# Fitting a nanobody to a bacterial RidA family protein

The surface in question is a patch of helices and adjoining loops on a bacterial RidA family protein. The binder is a nanobody with three variable loops, CDR1, CDR2 and CDR3, numbered sequentially rather than by an antibody scheme. All structures here are computed, so every effect on binding is a prediction, not a measurement.

Target: MEITSIDPQGRSYAQGALLTGATRLLYISGQVPETPDGAVPGDFEAQCRLAWDNVLGVLARAGLSKEHLVKVTVFLSDRRHREANSRIRHEVLGGHSPALTVVITGIYDEAWLLEIEAVAAA

Starting nanobody: QVQLVETGGGLVQPGGSLRLSCTASGFRVAKFMMTWYRQAPGKQRELVAVIYSVGDATNYTDSVRGRFTISRDNTKNMVYLQMNSLKPEDTAVYYCNVSFANSWGQGTQVTVSS

Predicted structure:
Amino acid sequence: MEITSIDPQGRSYAQGALLTGATRLLYISGQVPETPDGAVPGDFEAQCRLAWDNVLGVLARAGLSKEHLVKVTVFLSDRRHREANSRIRHEVLGGHSPALTVVITGIYDEAWLLEIEAVAAA
Amino acid sequence: QVQLVETGGGLVQPGGSLRLSCTASGFRVAKFMMTWYRQAPGKQRELVAVIYSVGDATNYTDSVRGRFTISRDNTKNMVYLQMNSLKPEDTAVYYCNVSFANSWGQGTQVTVSS
């Protein structure tokens, strides 16, 4: 299996991600910034890292890692979080550049400052 | 340079205990989710335990829940796996990991046999 990044833009995203020879697809439900026991931190950076922890946790349970991510969609509650969102995504993904969508929108619970859904393949 | 070095494995009888250590360099373990994996001969690597970046929340695969405890020492920049009530099926090479690591370490062998 190979994922080809089309026009990687820096900051760990690309204009597209082309799959070749994948035999498994993993759809990751929107991950919210909660710990397993339901705690939600108050600040955006802690929430953002935790939502990524939860994405990585789903990948790990499927035997996959961040390199298997093809598409990521981030829902942000407010524009003021744009810089921190981009910076933290880059910390998590390093050189891996999936296709990316980020939108500003209401999120199911007012306490959640972001939500991340994803698709992975292997 | 990100490095993770696993130690503390060994030979132990069923019912015994071991404590694995993961020494991290190049980043702070306090800031990131840290994970233990294991790989038995001929099997795929599987998740064992997770310690989250927030509140030291933890999670475990079902087969080890209640027997294994993941923890970290932020001062020493280390992650631990305390393994109690060990069983033959726990025999594997154990690895620690962080999302941005580009390769697996050597791991540490745990062998549980009578």

Each variant makes replacements in the current lead, initially the starting nanobody, and is compared with it.

## The three CDR loops

Q: Does predicted binding get worse or better with F32→L + S53→A + S99→Y?

A: Worse, most likely. These replacements shrink a CDR1 aromatic, remove a CDR2 hydroxyl and add a ring to CDR3. Neither the start nor this variant has a reliable placement on the target, so contacts cannot explain the drop.

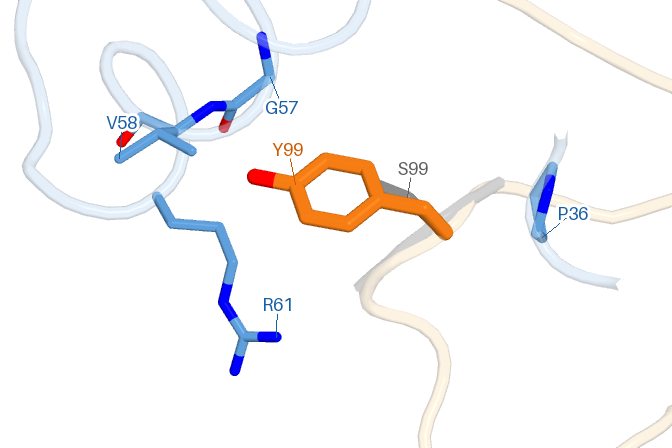
S99→Y near target P36, G57 and R61, with the old binder overlaid on the new pose, the old side chain gray, the new orange and target residues blue. Dashes in these pictures mark polar contacts in a single prediction; the text follows the consensus of the predictions, so the two can differ.

Q: Can M33→N + S53→E + T58→I out-bind the current lead?

A: No, it is predicted to fall short. CDR1 becomes more polar, while CDR2 gains a negative charge and a hydrophobic side chain. The binding position remains uncertain.

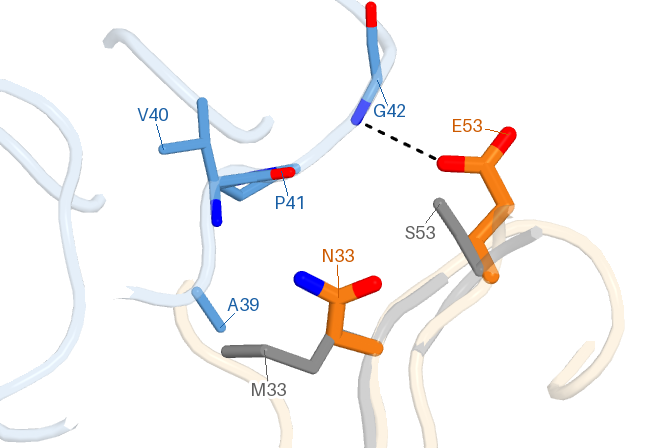
M33→N + S53→E near target V40 and P41, with the old binder overlaid on the new pose.

Q: Does M33→F + Y52→G + S53→Y leave binding unchanged?

A: No, predicted binding goes down. CDR1 gains a ring and CDR2's tyrosine shifts along by one position, again without a trustworthy pose to interpret.

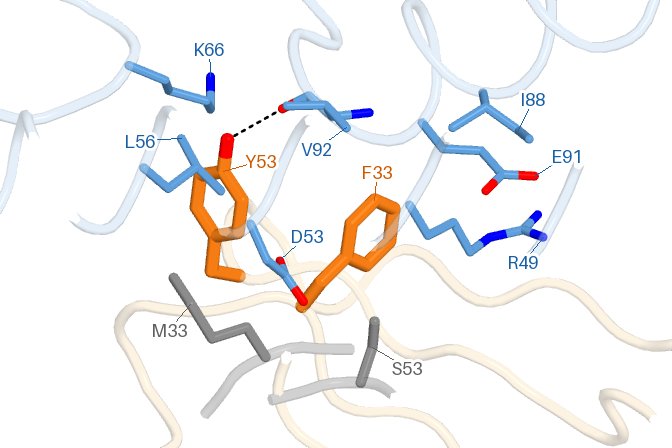
M33→F + S53→Y with target R49, D53 and L56.

## CDR3 around position 99

Q: In your view, does T58→I + S99→G make the binder stick better?

A: No, it worsens modelled binding. Both CDR2 and CDR3 lose a hydroxyl, and the nanobody still finds no definite seat. The start remains the current lead.

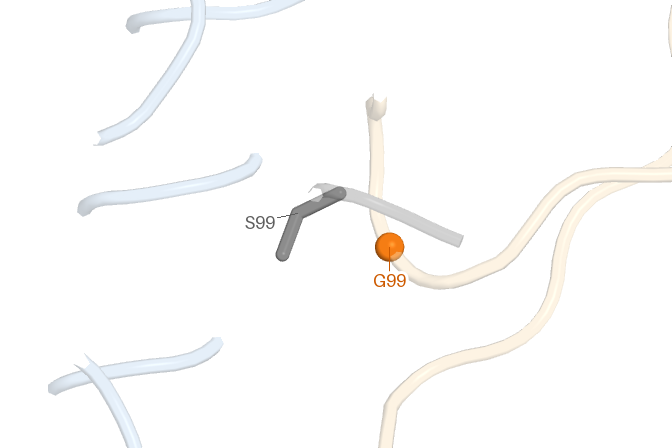
S99→G, with the old binder overlaid on the new pose and no target residue close enough to draw.

Q: Is binding worse or better with S99→G + F100→G?

A: Far better, most likely, and this becomes the current lead. A well-defined pose appears, with binder G99 brushing target L56 and K66 and the G100 backbone hydrogen-bonding to that of K66. Removing the bulky phenylalanine may let the two main chains meet. S99→G did not suffice alongside T58→I, which points toward position 100, although neither glycine is tested alone.

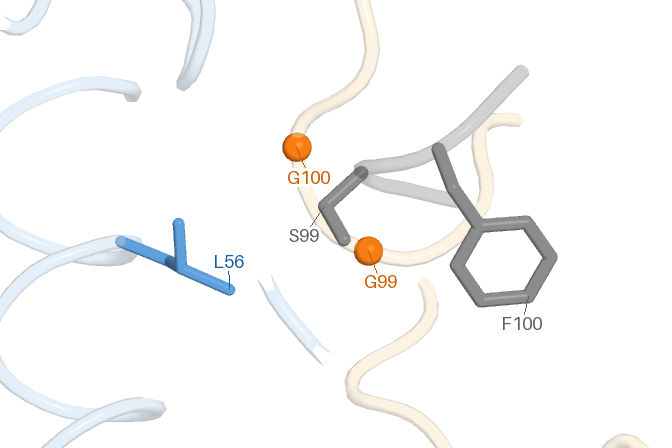
S99→G + F100→G beside target L56, with the old binder overlaid on the new pose.

## CDR2 and the loops beside it

Q: Can M33→F + Y52→S + G100→S out-bind the current lead?

A: No, it falls far short in the prediction. In the lead, binder M33 rests against target D53 and L56, and binder Y52 against target P36, L50 and D53. The variant has no dependable pose. A rigid ring may fit less well than flexible methionine, and serine cannot cover tyrosine's area, but their effects cannot be separated from the change at 100.

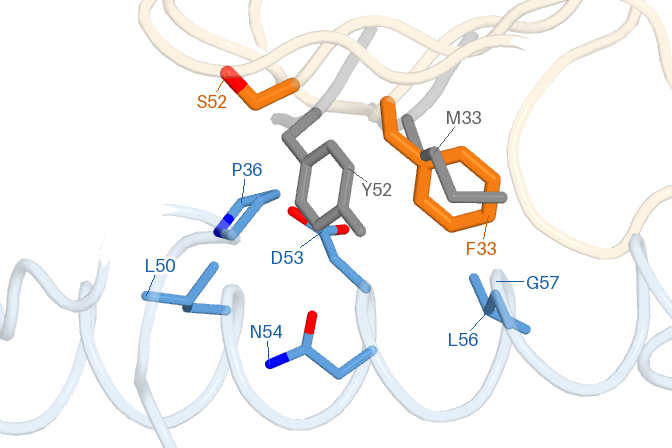
M33→F + Y52→S near target P36, L50, D53 and L56, with the variant overlaid on the earlier pose.

Q: Does Y52→S + S53→H leave binding unchanged?

A: No, computed binding drops sharply and the placement becomes uncertain. The lead's S53 hydrogen-bonds to target D53 through both backbone and side chain. A short hydroxyl suits a nearby carboxylate, and histidine may not reproduce that geometry. The neighbouring tyrosine's packing surface is removed too.

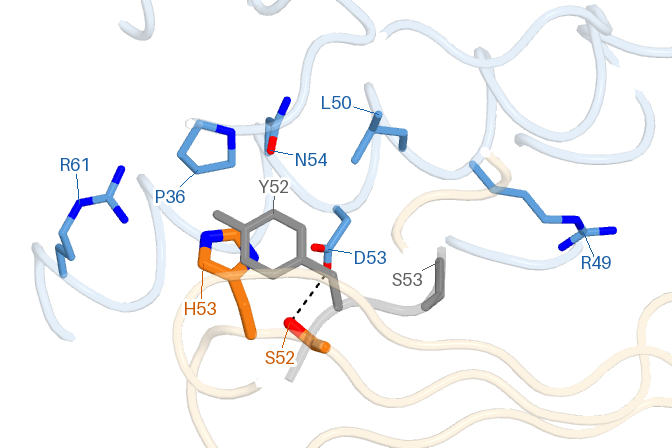
Y52→S + S53→H with target P36, L50 and D53.

Q: Would you expect A57→L + G100→W to make the binder stick better?

A: No, it makes predicted binding much worse, with no clear pose. In the lead, binder A57 sits against target T35, and G100 meets the target's K66 backbone. Both replacements add bulk at close contacts, so crowding at either is plausible.

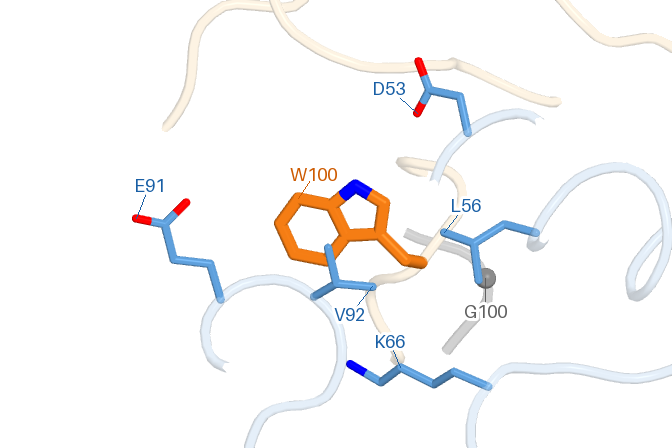
G100→W with target L56, K66 and V92.

Q: Does binding get worse or better with Y52→L + A101→E?

A: Worse, most likely, though the pose survives. Leucine keeps tyrosine's contact with target D53 but loses P36 and L50. Binder A101 only grazed target S65, K66 and E67; glutamate forms a salt bridge with K66 but also approaches the like charge of E67. Binder N102 loses its backbone hydrogen bond to E67. The salt bridge apparently cannot repay these costs.

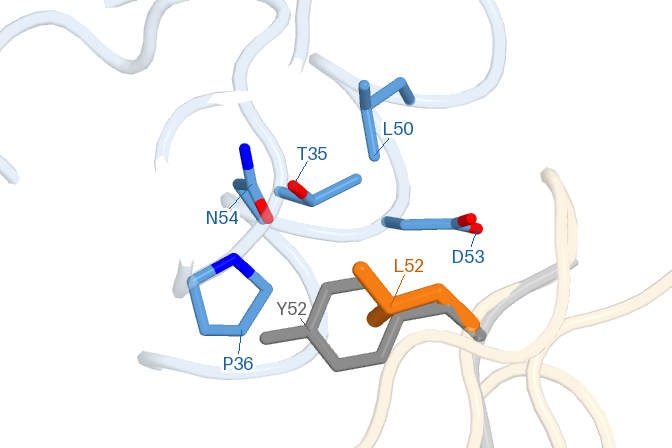
Y52→L with target P36, L50 and D53.

Q: Can S53→R + G100→S out-bind the current lead?

A: No, it is predicted to fall well short, with no settled placement. Arginine might seem a natural partner for target D53, but it is much longer than the serine bonded there, and target R49 could repel it. The change at binder position 100, beside the backbone bond to target K66, may also contribute.

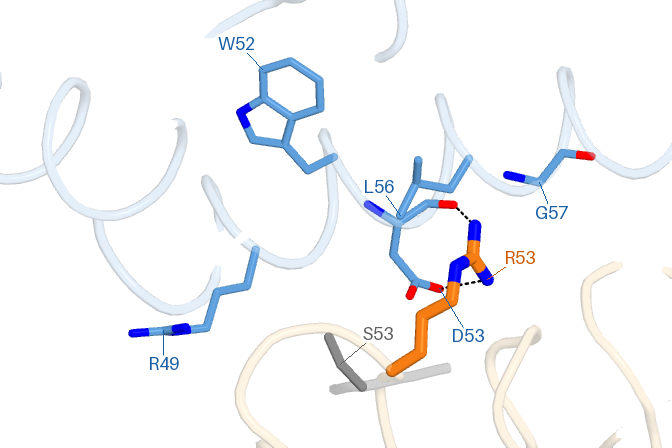
S53→R with target R49, D53 and L56.

Q: Does Y52→N + G100→H leave binding unchanged?

A: No, modelled binding falls steeply and the pose is no longer reliable. Asparagine offers little of tyrosine's surface for target P36 and L50, while histidine puts a ring where glycine approached the K66 backbone. Either could be responsible.

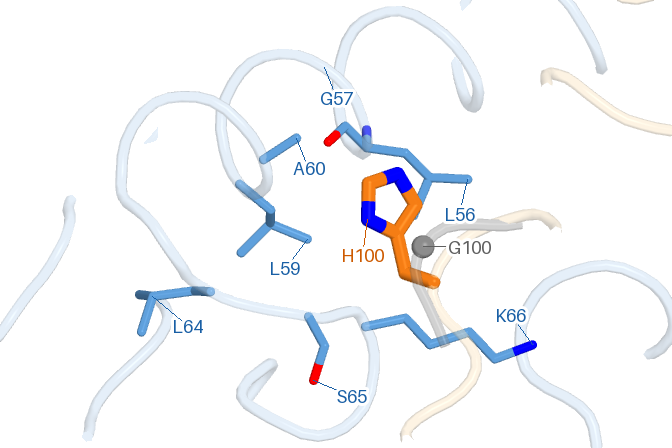
G100→H near target L56, A60 and K66, with the variant overlaid on the earlier pose.

## CDR3 beside target S65 to E67

Q: Do you think G99→N + A101→S + N102→S makes the binder stick better?

A: Yes, it improves predicted binding and becomes the current lead. Where G99 made only glancing contacts, N99 hydrogen-bonds to the backbone of target V92. Binder S101 lightly touches target S65 and E67, no longer K66. S102 gives up asparagine's packing against S65 but retains the backbone bond to E67. The new bond at 99 is a plausible source of the gain, but is not isolated.

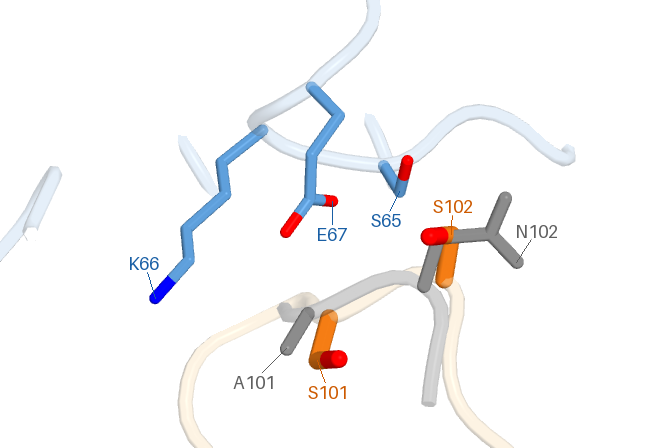
A101→S + N102→S with target S65, K66 and E67.

Q: Is binding worse or better with T58→V + G100→S + S102→N?

A: Most likely neither, so the current lead stays. Binder V58 skims target P36 just as threonine did. S100 keeps the K66 backbone bond, packs against target L56 and hydrogen-bonds to its backbone. Binder N99 also reaches L56, and N102 adds packing to its bond with target E67. These extra contacts bring no evident gain. Serine does fit at 100 here, so the earlier losses involving it may owe more to the accompanying replacements.

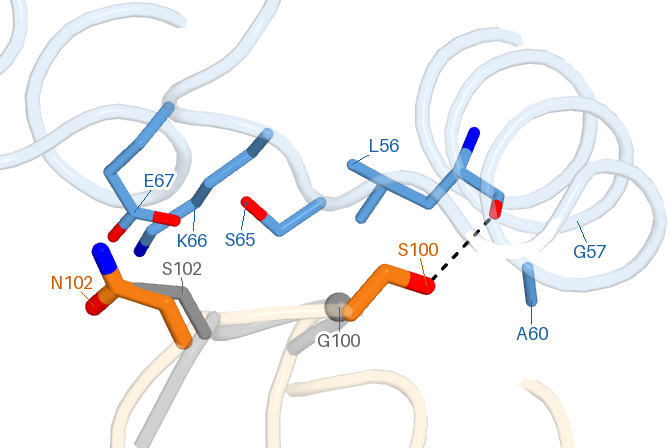
G100→S + S102→N with target L56, K66 and E67.

## Across CDR1, CDR2 and CDR3

Q: Can S53→Q + A57→I out-bind the current lead?

A: No, its computed binding is far weaker, without a convincing pose. Glutamine can hydrogen-bond, but may be too long to replace serine against target D53. Branched isoleucine may likewise crowd target T35, where alanine fitted.

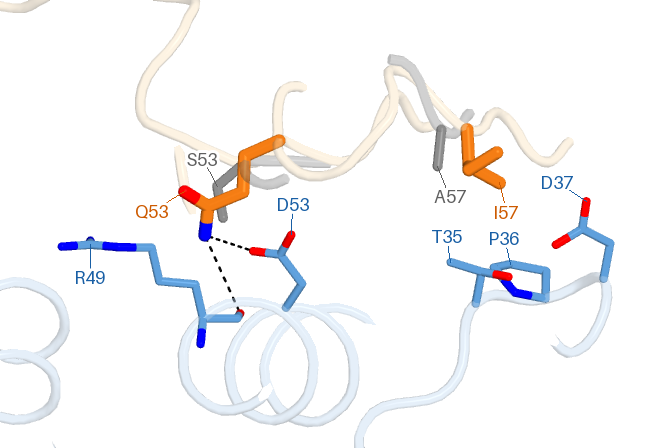
S53→Q + A57→I with target T35, R49 and D53.

Q: Does K31→N + N99→F + S102→K leave binding unchanged?

A: No, expected binding plunges and the placement becomes doubtful. The lead's K31 scarcely reaches target E91, whereas N99 bonds to target V92 and S102 to E67. Phenylalanine's side chain cannot supply the bond to V92, and lysine's charge, though complementary to E67, does not rescue the combination.

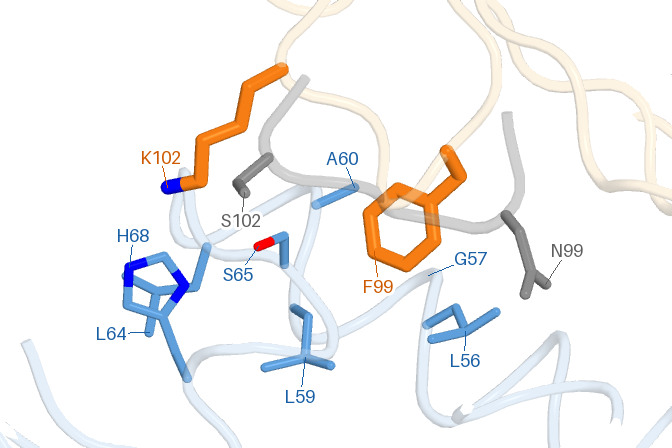
N99→F + S102→K with target L56, A60 and S65.

Q: Would you say S53→N + N59→D makes the binder stick better?

A: No, it makes modelled binding much worse, leaving no secure pose. Even asparagine may be too large to copy serine's bonds to target D53. Binder N59 lay against target P36, and aspartate brings a charge to that nonpolar ring, another possible cost.

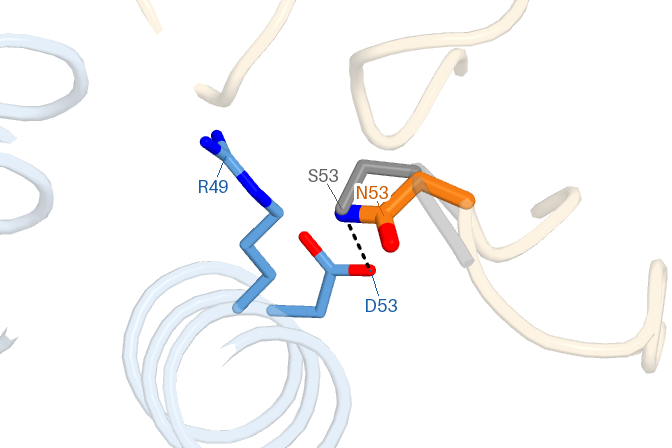
S53→N with target R49 and D53.

Q: Does binding get worse or better with A30→S + G100→A?

A: Better, most likely, and this becomes the current lead. Binder position 30 has no steady target contact before or after. A100 preserves the backbone bond to target K66 and adds packing against L56, which binder N99 now also touches. A methyl group suits that leucine and may steady the loop, though A30→S could contribute indirectly.

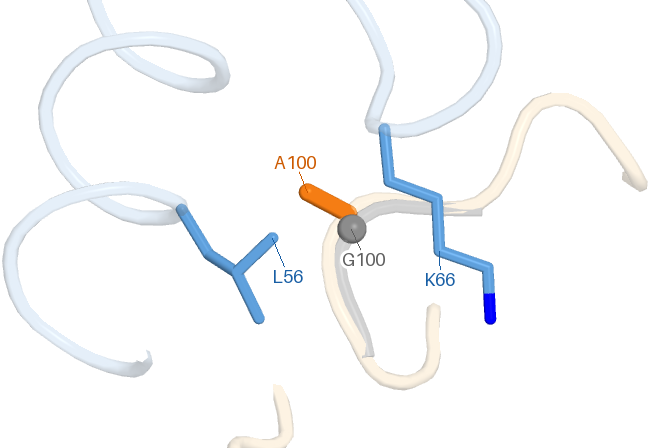
G100→A with target L56 and K66.

## The whole interface

This variant is the best overall, with a confidently modelled interface and far better predicted binding than the start. It carries A30→S + S99→N + F100→A + A101→S + N102→S.

Final nanobody: QVQLVETGGGLVQPGGSLRLSCTASGFRVSKFMMTWYRQAPGKQRELVAVIYSVGDATNYTDSVRGRFTISRDNTKNMVYLQMNSLKPEDTAVYYCNVNASSSWGQGTQVTVSS

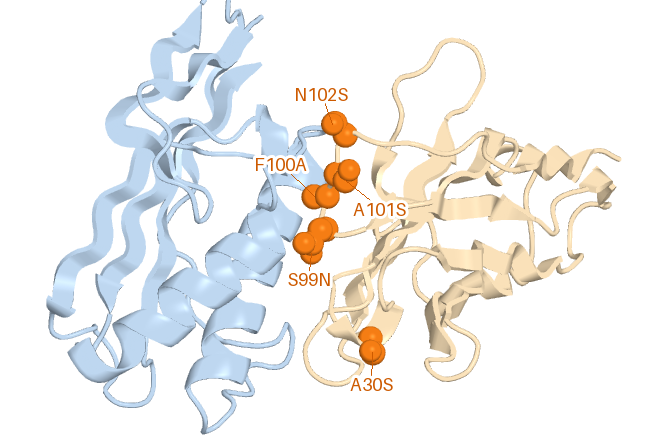
The final complex, with the target pale blue, the binder pale orange and side chains that differ from the start as orange spheres.

The predictions favor a compact CDR3: asparagine at 99 to bond with the target's V92 backbone, a small residue such as alanine at 100 to touch L56 while its backbone meets K66, and a small polar residue at 102, where the final serine bonds to E67 through backbone and side chain.

In CDR2, they favor keeping aromatic Y52 against target P36 and D53, short S53 bonded to D53, and small A57 beside T35. Hydrophobic support comes from binder V54 on target A46, R49 and L50, binder M33 on target D53, L56 and G57, and framework L47 on target A60 and R61. Binder V54 and L47 are never varied.

Because replacements come in groups, the cautions are inferences. The predictions argue against rings at binder position 100, larger side chains at 53 or 57, a smaller one at 52, and a negative charge at 101, where target E67 lies beside K66.